# A minibinder for the helical face of toxin ParE1/3/4

The binder covers a mostly helical surface of toxin ParE1/3/4, where nonpolar side chains lie among polar and charged ones.

Target sequence: MNYRILFHPRAEQDLIDLHRYIQESAGTVRALAYLSAIKAFCMSLATFPERGTVRDDIMQGIRIIGFKRTVSVAFLVKSDTVLILGVFYGGRNIAHDTFEDRD

Starting binder, 94 residues: NNPPKSLQEFLAMAWKDVMKELVKKVPKGIDLGLVKAVLKAVKNFVDSGFSSKKDFKAAKKAIKDLRAAARKKGLKEFAEFNSLILEVVKGAHN

In silico complex, binder last:
Amino acid sequence: MNYRILFHPRAEQDLIDLHRYIQESAGTVRALAYLSAIKAFCMSLATFPERGTVRDDIMQGIRIIGFKRTVSVAFLVKSDTVLILGVFYGGRNIAHDTFEDRD
Amino acid sequence: NNPPKSLQEFLAMAWKDVMKELVKKVPKGIDLGLVKAVLKAVKNFVDSGFSSKKDFKAAKKAIKDLRAAARKKGLKEFAEFNSLILEVVKGAHN
């Protein structure tokens, strides 16, 4: 039961922005380690992707799952695909308007 | 033509920066051939889009060999830096 993982272009930008944020404070190697761990976590959703909390109030069918208490991953599960819609760091609020251009 | 994948190009740039930092950190006494092997193997792995099992194994082996050389010479900080790079390689494989 393997789903294909796709990243929305805006989710890719979220990861790039996060890397740059961490790089400024912690250096290049730690930023890359953090980015790589988040990417690997997203890829792990290929199996048993119906995890996290369903947040229909944000977007129909969207799921939010935490990673290492500091990152939230927003995604949709389709028939054979998991679409990663966003990656958010810290206590950032995730609301309906966060995804207006991501669906 | 589709625009290039921005995440993949960003990762390639980030890995180049990591390899530059490795080169800056090489202490005296380390066999530079081992350093060159890491640079080559990591470049091949990155150029494959992180998907080649052969290049993944080669990058891990090269980093482990460099780390072993550092450990043999008591260069603890350099060995630890190579352990961190090894973990990043392991996390990067698609």
């Amino acid at each position: 039961m393997n789903y294909r993982i796709l990243f929305h272009p805006r989710a890719e930008q979220d990861l790039i922005d996060l890397h740059r944020y961490i790089q400024e404070s912690a250096g290049t190697v730690r930023a890359l380690a953090y980015l790589s761990a988040i990417k690997a976590f997203c890829m792990s959703l290929a199996t048993f992707p119906e995890r996290g909390t369903v947040r229909d109030d944000i977007m129909q069918g969207i799921r939010i799952i935490g990673f290492k208490r500091t990152v939230s991953v927003a995604f949709l599960v389709k028939s054979d695909t998991v679409l990663i819609l966003g990656v958010f760091y810290g206590g950032r609020n995730i609301a309906h308007d966060t995804f207006e251009d991501r669906d | 033509n589709n625009p290039p994948k921005s995440l993949q190009e960003f990762l390639a740039m980030a890995w180049k920066d990591v390899m530059k930092e490795l080169v800056k950190k090489v202490p005296k006494g380390i066999d530079l051939g081992l350093v060159k092997a890491v640079l080559k193997a990591v470049k091949n792995f990155v150029d494959s889009g992180f998907s080649s099992k052969k290049d993944f194994k080669a990058a891990k082996k090269a980093i482990k060999d460099l780390r072993a050389a550092a450990r043999k010479k008591g260069l603890k900080e350099f060995a630890e830096f190579n352990s961190l790079i090894l973990e990043v390689v392991k996390g990067a494989h698609n």

Binder helix 1 lies across target Leu15, Ile16, Leu32 and Leu35, while helix 4 meets target Val29, Leu32 and Ala33. Target Glu12 and Lys39 add charge to the site. The structures and binding effects described here, however plausible, are computed rather than measured.

Each candidate carries mutations in the binder and is compared with the running best, initially the starting design.

## Val18Leu

Binder Val18, in helix 1, rests against target Thr28 and Val29. With leucine here, predicted binding is flat against the running best. Leucine keeps those partners and reaches target Leu32, apparently to little advantage, so valine stays.

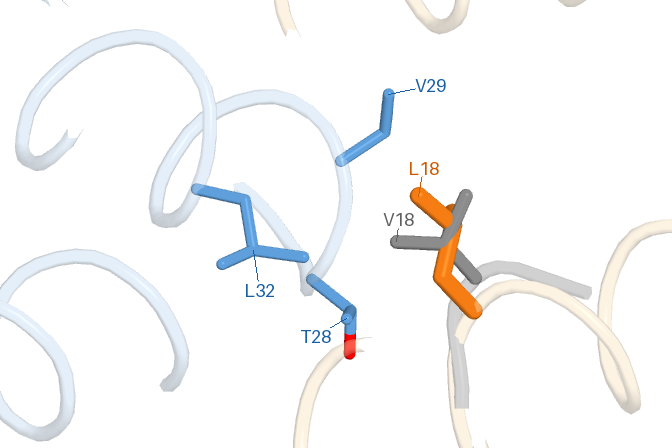
Val18Leu, with the old side chain in gray, the new one in orange, and target Thr28, Val29 and Leu32 in blue. In every panel, a dashed line is a polar contact in that particular model; only those that persist from model to model count as bonds in the text.

## Val18Tyr

The same valine, beside target Thr28 and Val29, now becomes tyrosine. If this mutation is applied, binding is expected to fall sharply. Tyrosine only grazes target Thr28, Val29 and Leu32, suggesting that its large, rigid ring cannot settle where smaller aliphatic side chains fit.

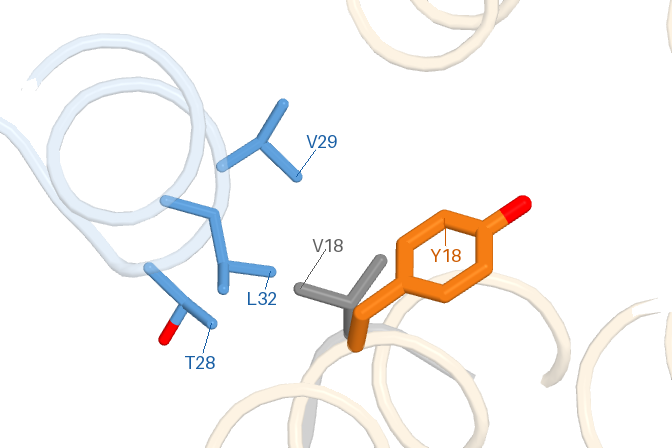
Val18Tyr beside target Thr28, Val29 and Leu32.

## Ser6Asn

Binder Ser6, in the loop before helix 1, lightly brushes target Glu12 and Ile16. With asparagine, predicted binding improves, and this candidate becomes the running best. Asparagine touches the same residues just as lightly. Binder Leu84 gains contact with target Arg30, but the local contacts do not explain the improvement.

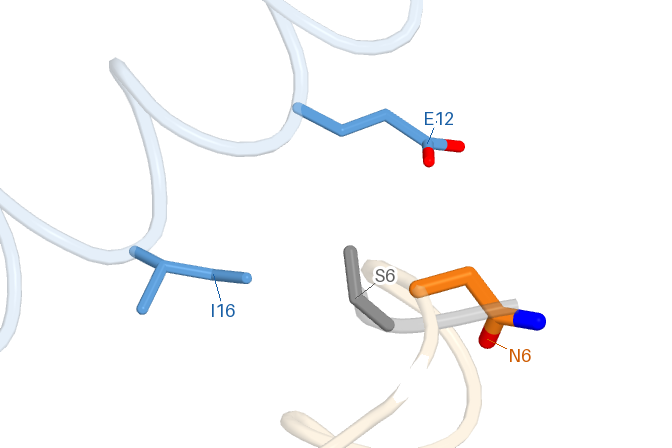
Ser6Asn near target Glu12 and Ile16.

## Leu11Ala

Binder Leu11, in helix 1, lies against target Leu35 and Lys39. For predicted binding, shortening it to alanine is severely detrimental. Alanine makes no lasting target contact, and binder Leu7 loses target Lys39. A methyl group is probably too short to cover this patch.

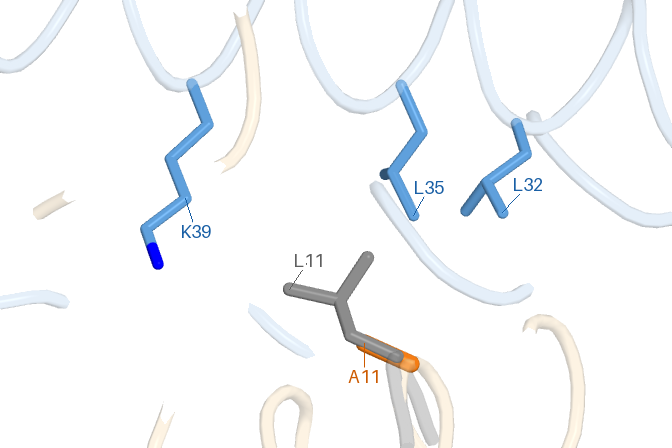
Leu11Ala with target Leu32, Leu35 and Lys39.

## Leu11Phe + Phe81Gly

This candidate enlarges binder Leu11, next to target Leu35 and Lys39, and removes the helix 4 Phe81 ring that meets target Val29. The net effect is to reduce predicted binding. Phe11 contacts target Leu32, Ser36 and Lys39 but loses Leu35, while Gly81 has no stable partner. Either lost hydrophobic contact could be responsible.

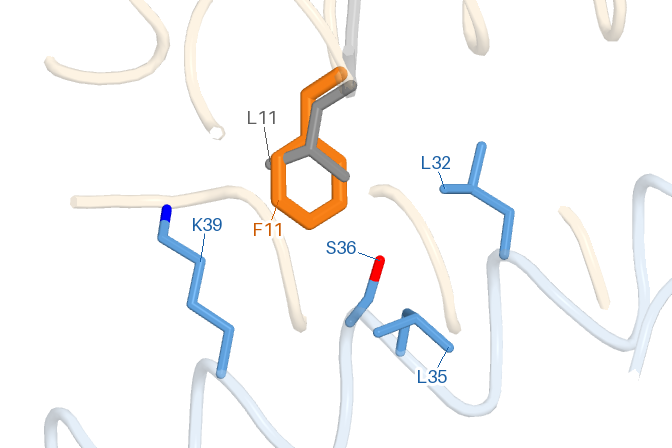
Leu11Phe with target Leu32, Leu35, Ser36 and Lys39.

## Phe50Asn + Leu84Phe

Binder Phe50 is a loop residue with no persistent target contact, and Leu84, in helix 4, touches target Arg30. The model says mutating both weakens the interface. Asn50 stays out of contact, while Phe84 meets target Val29 in place of Arg30. The cost may lie in that repacking or within the binder's own fold.

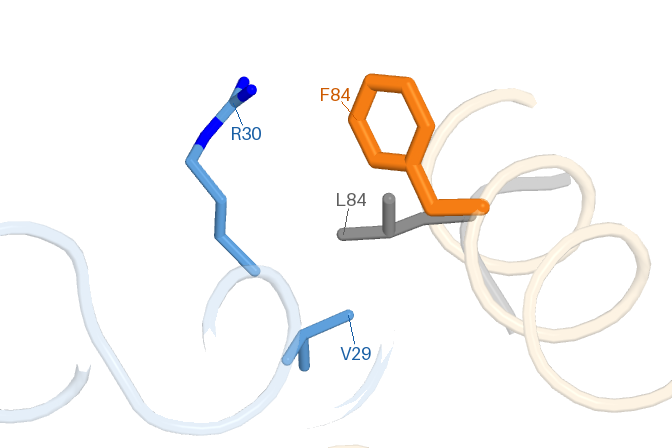
Leu84Phe beside target Val29 and Arg30.

## Pro4Asn

Binder Pro4, in the opening loop, just reaches target Arg20. Asparagine here leaves predicted binding level with the running best, so proline stays. Asn4 contacts target Phe7 and hydrogen-bonds to the backbone of target Ile5 and Phe7. These bonds may only repay the cost of displacing water and ordering a loop.

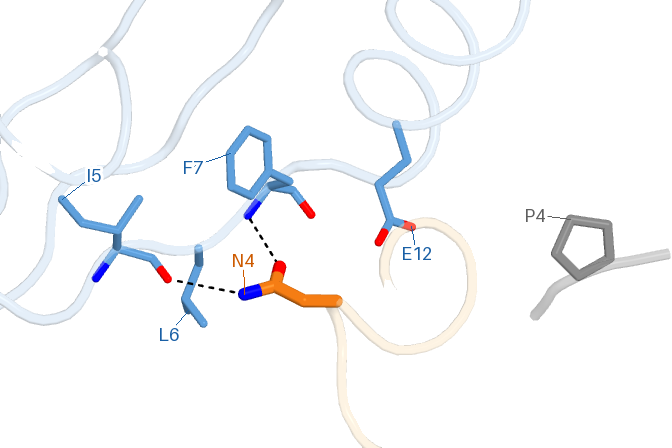
Pro4Asn near target Ile5, Leu6, Phe7 and Glu12, with the old binder overlaid on the new pose.

## Phe10Leu

Binder Phe10, in helix 1, contacts target Ile16, His19 and Leu35. If leucine replaces it, binding is predicted to rise, and the mutation joins Ser6Asn in the running best.

Leu10 keeps these partners and adds target Leu15. Binder Pro4 now meets target Ile16, while binder Leu7 trades target Leu35 for Phe7 and forms a backbone hydrogen bond to target Glu12. The smaller side chain plausibly lets this end of the helix sit more snugly.

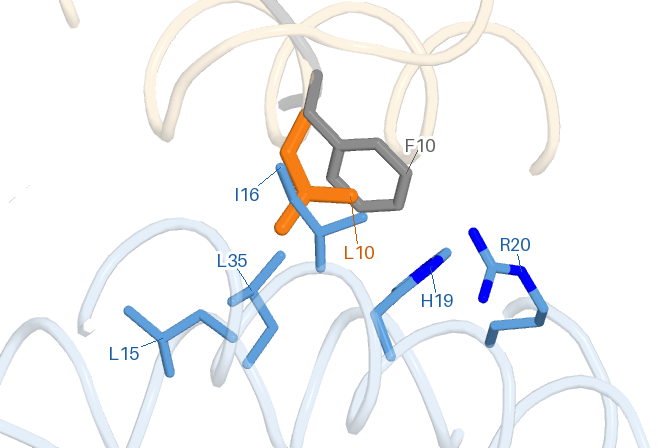
Phe10Leu among target Leu15, Ile16, His19, Arg20 and Leu35.

## Asn6Lys + Phe81Trp

Binder Asn6 skims target Glu12 and Ile16, and binder Phe81 covers target Val29. With lysine and tryptophan, predicted binding holds steady, and neither is kept. Lys6 lies against target Glu12, and Trp81 retains Val29. The binder's N-terminus gains contacts, but its Pro4 loses target Ile16 and its Leu7 loses target Glu12, so the changes may cancel.

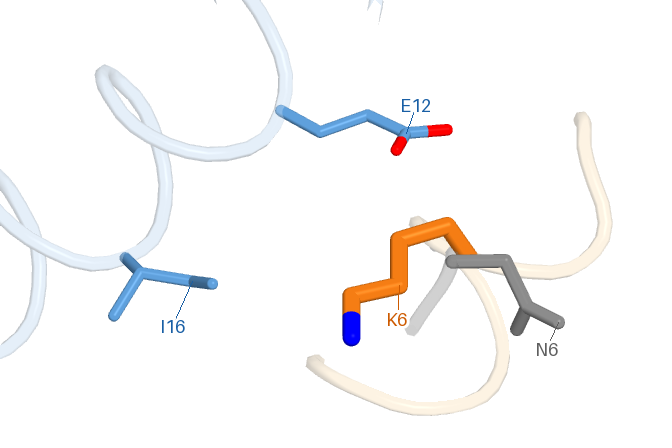
Asn6Lys near target Glu12 and Ile16, with the old binder overlaid on the new pose.

## Gly91Phe

Binder Gly91, in helix 4, makes only glancing contact with target Ser36 and Ala40. Phenylalanine here is detrimental to predicted binding. Its ring reaches target Leu35, Ser36 and Lys39, but binder Leu7 loses target Phe7 and Lys39, and binder Pro4 loses target Ile16. Added bulk on one helix seems to disturb the other's packing.

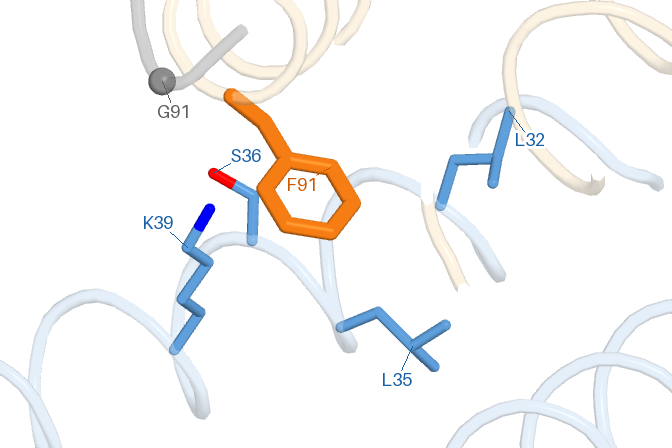
Gly91Phe with target Leu32, Leu35, Ser36 and Lys39, the old binder overlaid on the new pose.

## Leu7Arg

Binder Leu7, in helix 1, sits among target Phe7, Glu12, Leu15 and Lys39. What arginine does here is greatly reduce predicted binding. Arg7 contacts target Leu35 and Lys39, bringing positive charges close together, while binder Leu10 and Leu11 both lose target Leu35. Repulsion and lost nonpolar packing probably both contribute.

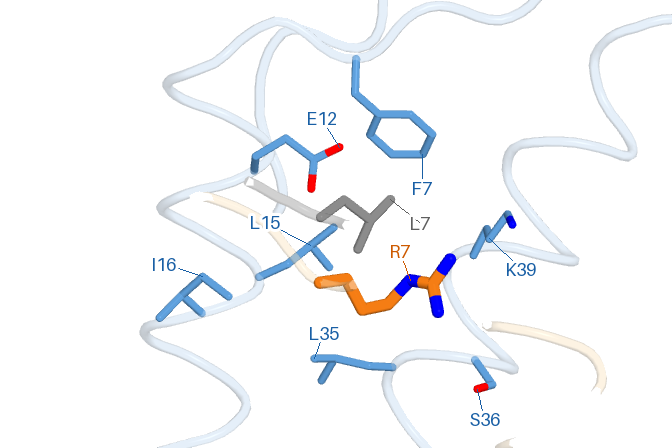
Leu7Arg with target Phe7, Glu12, Leu15, Leu35 and Lys39.

## Leu10Pro

Binder Leu10 touches target Leu15, Ile16, His19 and Leu35. The model says proline leaves the interface about as strong, so leucine stays. Pro10 contacts target Glu12, Leu15 and Ile16, and the backbones of binder Lys5 and target Phe7 form a hydrogen bond. Proline usually disrupts helices, but may be tolerated this near the start of one, with new loop contacts offsetting the losses.

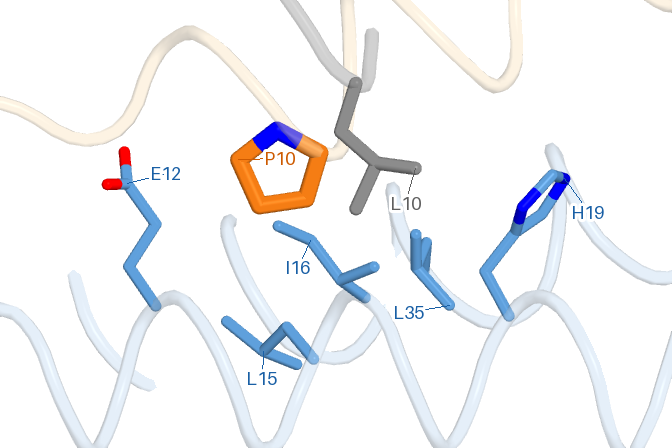
Leu10Pro with target Glu12, Leu15, Ile16, His19 and Leu35.

## Pro4Leu

In the running best, binder Pro4 rests on target Ile16. With leucine here, predicted binding goes down. Leu4 only brushes target Ile5 and Met43, and binder Leu7 loses target Glu12 and Leu15. The loop seems to rearrange without the compensating hydrogen bonds that asparagine offers.

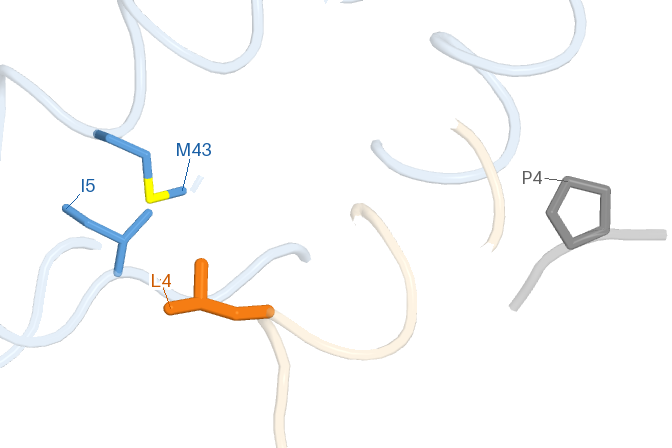
Pro4Leu near target Ile5 and Met43, with the old binder overlaid on the new pose.

## Leu7Tyr

Binder Leu7, neighbor to target Phe7, Glu12, Leu15 and Lys39, now becomes tyrosine. If this mutation is made, binding is expected to fall. The binder shifts, and Tyr7 meets target Leu32, Leu35, Ser36 and Lys39, hydrogen-bonding to the Leu32 backbone. Like arginine, it leaves target Phe7, Glu12 and Leu15, suggesting that larger side chains fit poorly there even without a charge.

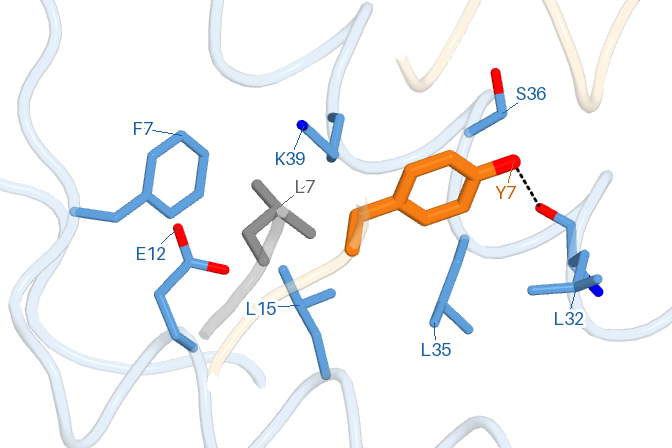
Leu7Tyr with target Phe7, Glu12, Leu15, Leu32, Leu35, Ser36 and Lys39.

## Asn6Val + Val18Ile

Binder Asn6 grazes target Glu12 and Ile16, while binder Val18 now contacts target Thr28, Val29 and Leu32. With both mutated, predicted binding deteriorates. Val6 settles on target Leu15 and Ile16, Ile18 loses target Leu32, and the pose shifts. A more hydrophobic loop may draw helix 1 out of position, though the mutations' effects cannot be separated.

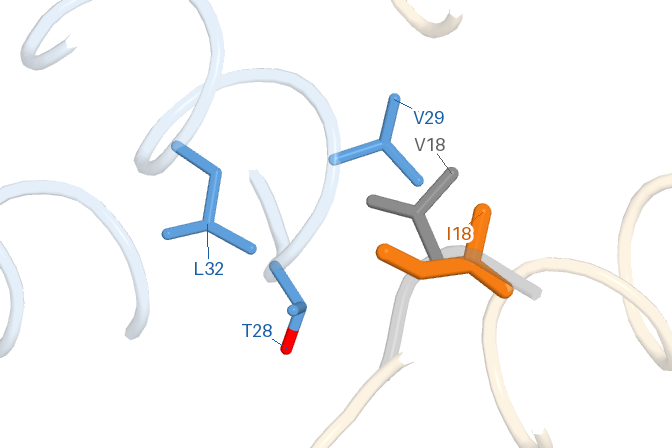
Val18Ile beside target Thr28, Val29 and Leu32.

## Trp15Phe + Val88Ala

Binder Trp15, in helix 1, and Val88, in helix 4, both touch target Leu32, and the valine also meets target Ala33. For predicted binding, shrinking both is beneficial, and the pair enters the running best.

Both new residues retain target Leu32. Backbone hydrogen bonds appear from binder Ala88 to target Ser36 and from binder Ala92 to target Lys39. Less bulk may let helix 4 approach more closely, although neither mutation can be credited alone.

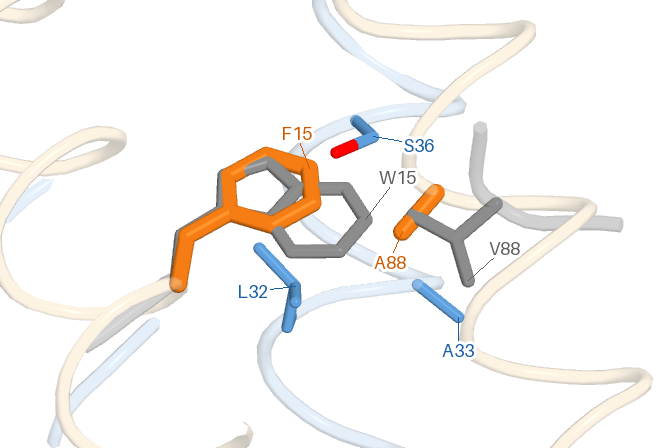
Trp15Phe + Val88Ala with target Leu32, Ala33 and Ser36.

## Leu84Gly + Glu87Arg

In helix 4, binder Leu84 covers target Val29, Arg30 and Ala33, and binder Glu87 just reaches that alanine. Together these mutations leave predicted binding as it was, and neither is kept. Gly84 only skims target Val29 and Ala33, and Arg87 has no lasting partner. The contacts do not explain why the lost packing is tolerated.

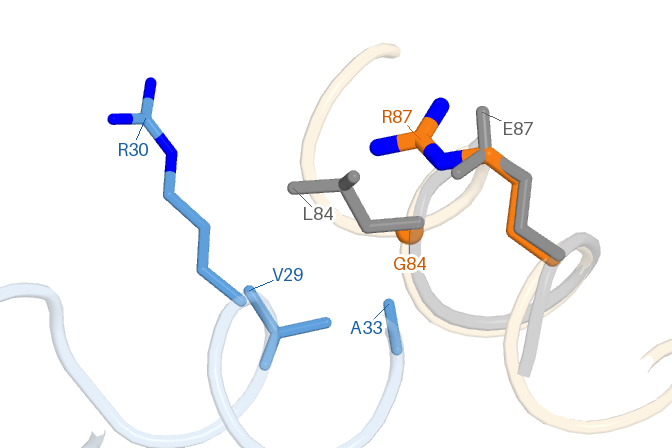
Leu84Gly + Glu87Arg near target Val29, Arg30 and Ala33.

## Ser6Asn + Phe10Leu + Trp15Phe + Val88Ala

The best design of the series carries these four mutations and is predicted to bind far better than the start.

Final sequence: NNPPKNLQELLAMAFKDVMKELVKKVPKGIDLGLVKAVLKAVKNFVDSGFSSKKDFKAAKKAIKDLRAAARKKGLKEFAEFNSLILEAVKGAHN

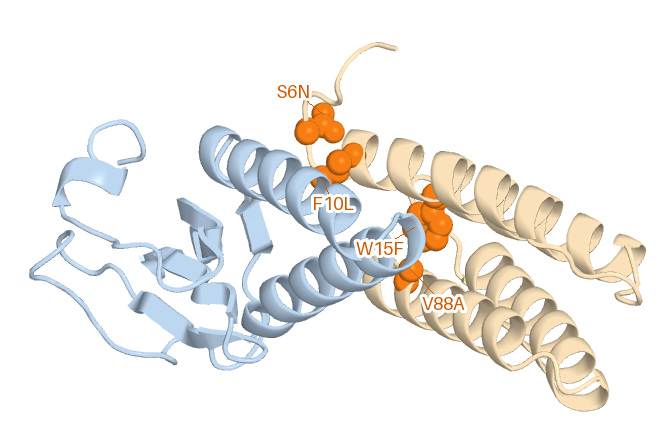
The final complex, with the target in pale blue, the binder in pale orange, and side chains that differ from the start as orange spheres.

## What this target wants from a binder

The predictions favor a stripe of medium-sized nonpolar side chains along binder helix 1. Leucines at positions 7, 10 and 11 together cover target Phe7, Leu15, Ile16, Leu35 and Lys39, although position 10 also accepts proline. Valine or leucine at binder position 18 suits target Thr28 and Val29.

Around target Leu32, they favor binder Phe15 paired with Ala88, with the helix 4 backbone hydrogen-bonded to target Ser36 and Lys39. In the binder's opening loop, asparagine outranks serine at position 6, and proline outranks leucine at position 4.

The predictions argue most strongly against arginine at binder position 7, alanine at 11 and tyrosine at 18, and also against aromatic rings at 7 and 91. On this surface, a side chain that gains contacts can still lower predicted binding if it unseats its neighbors.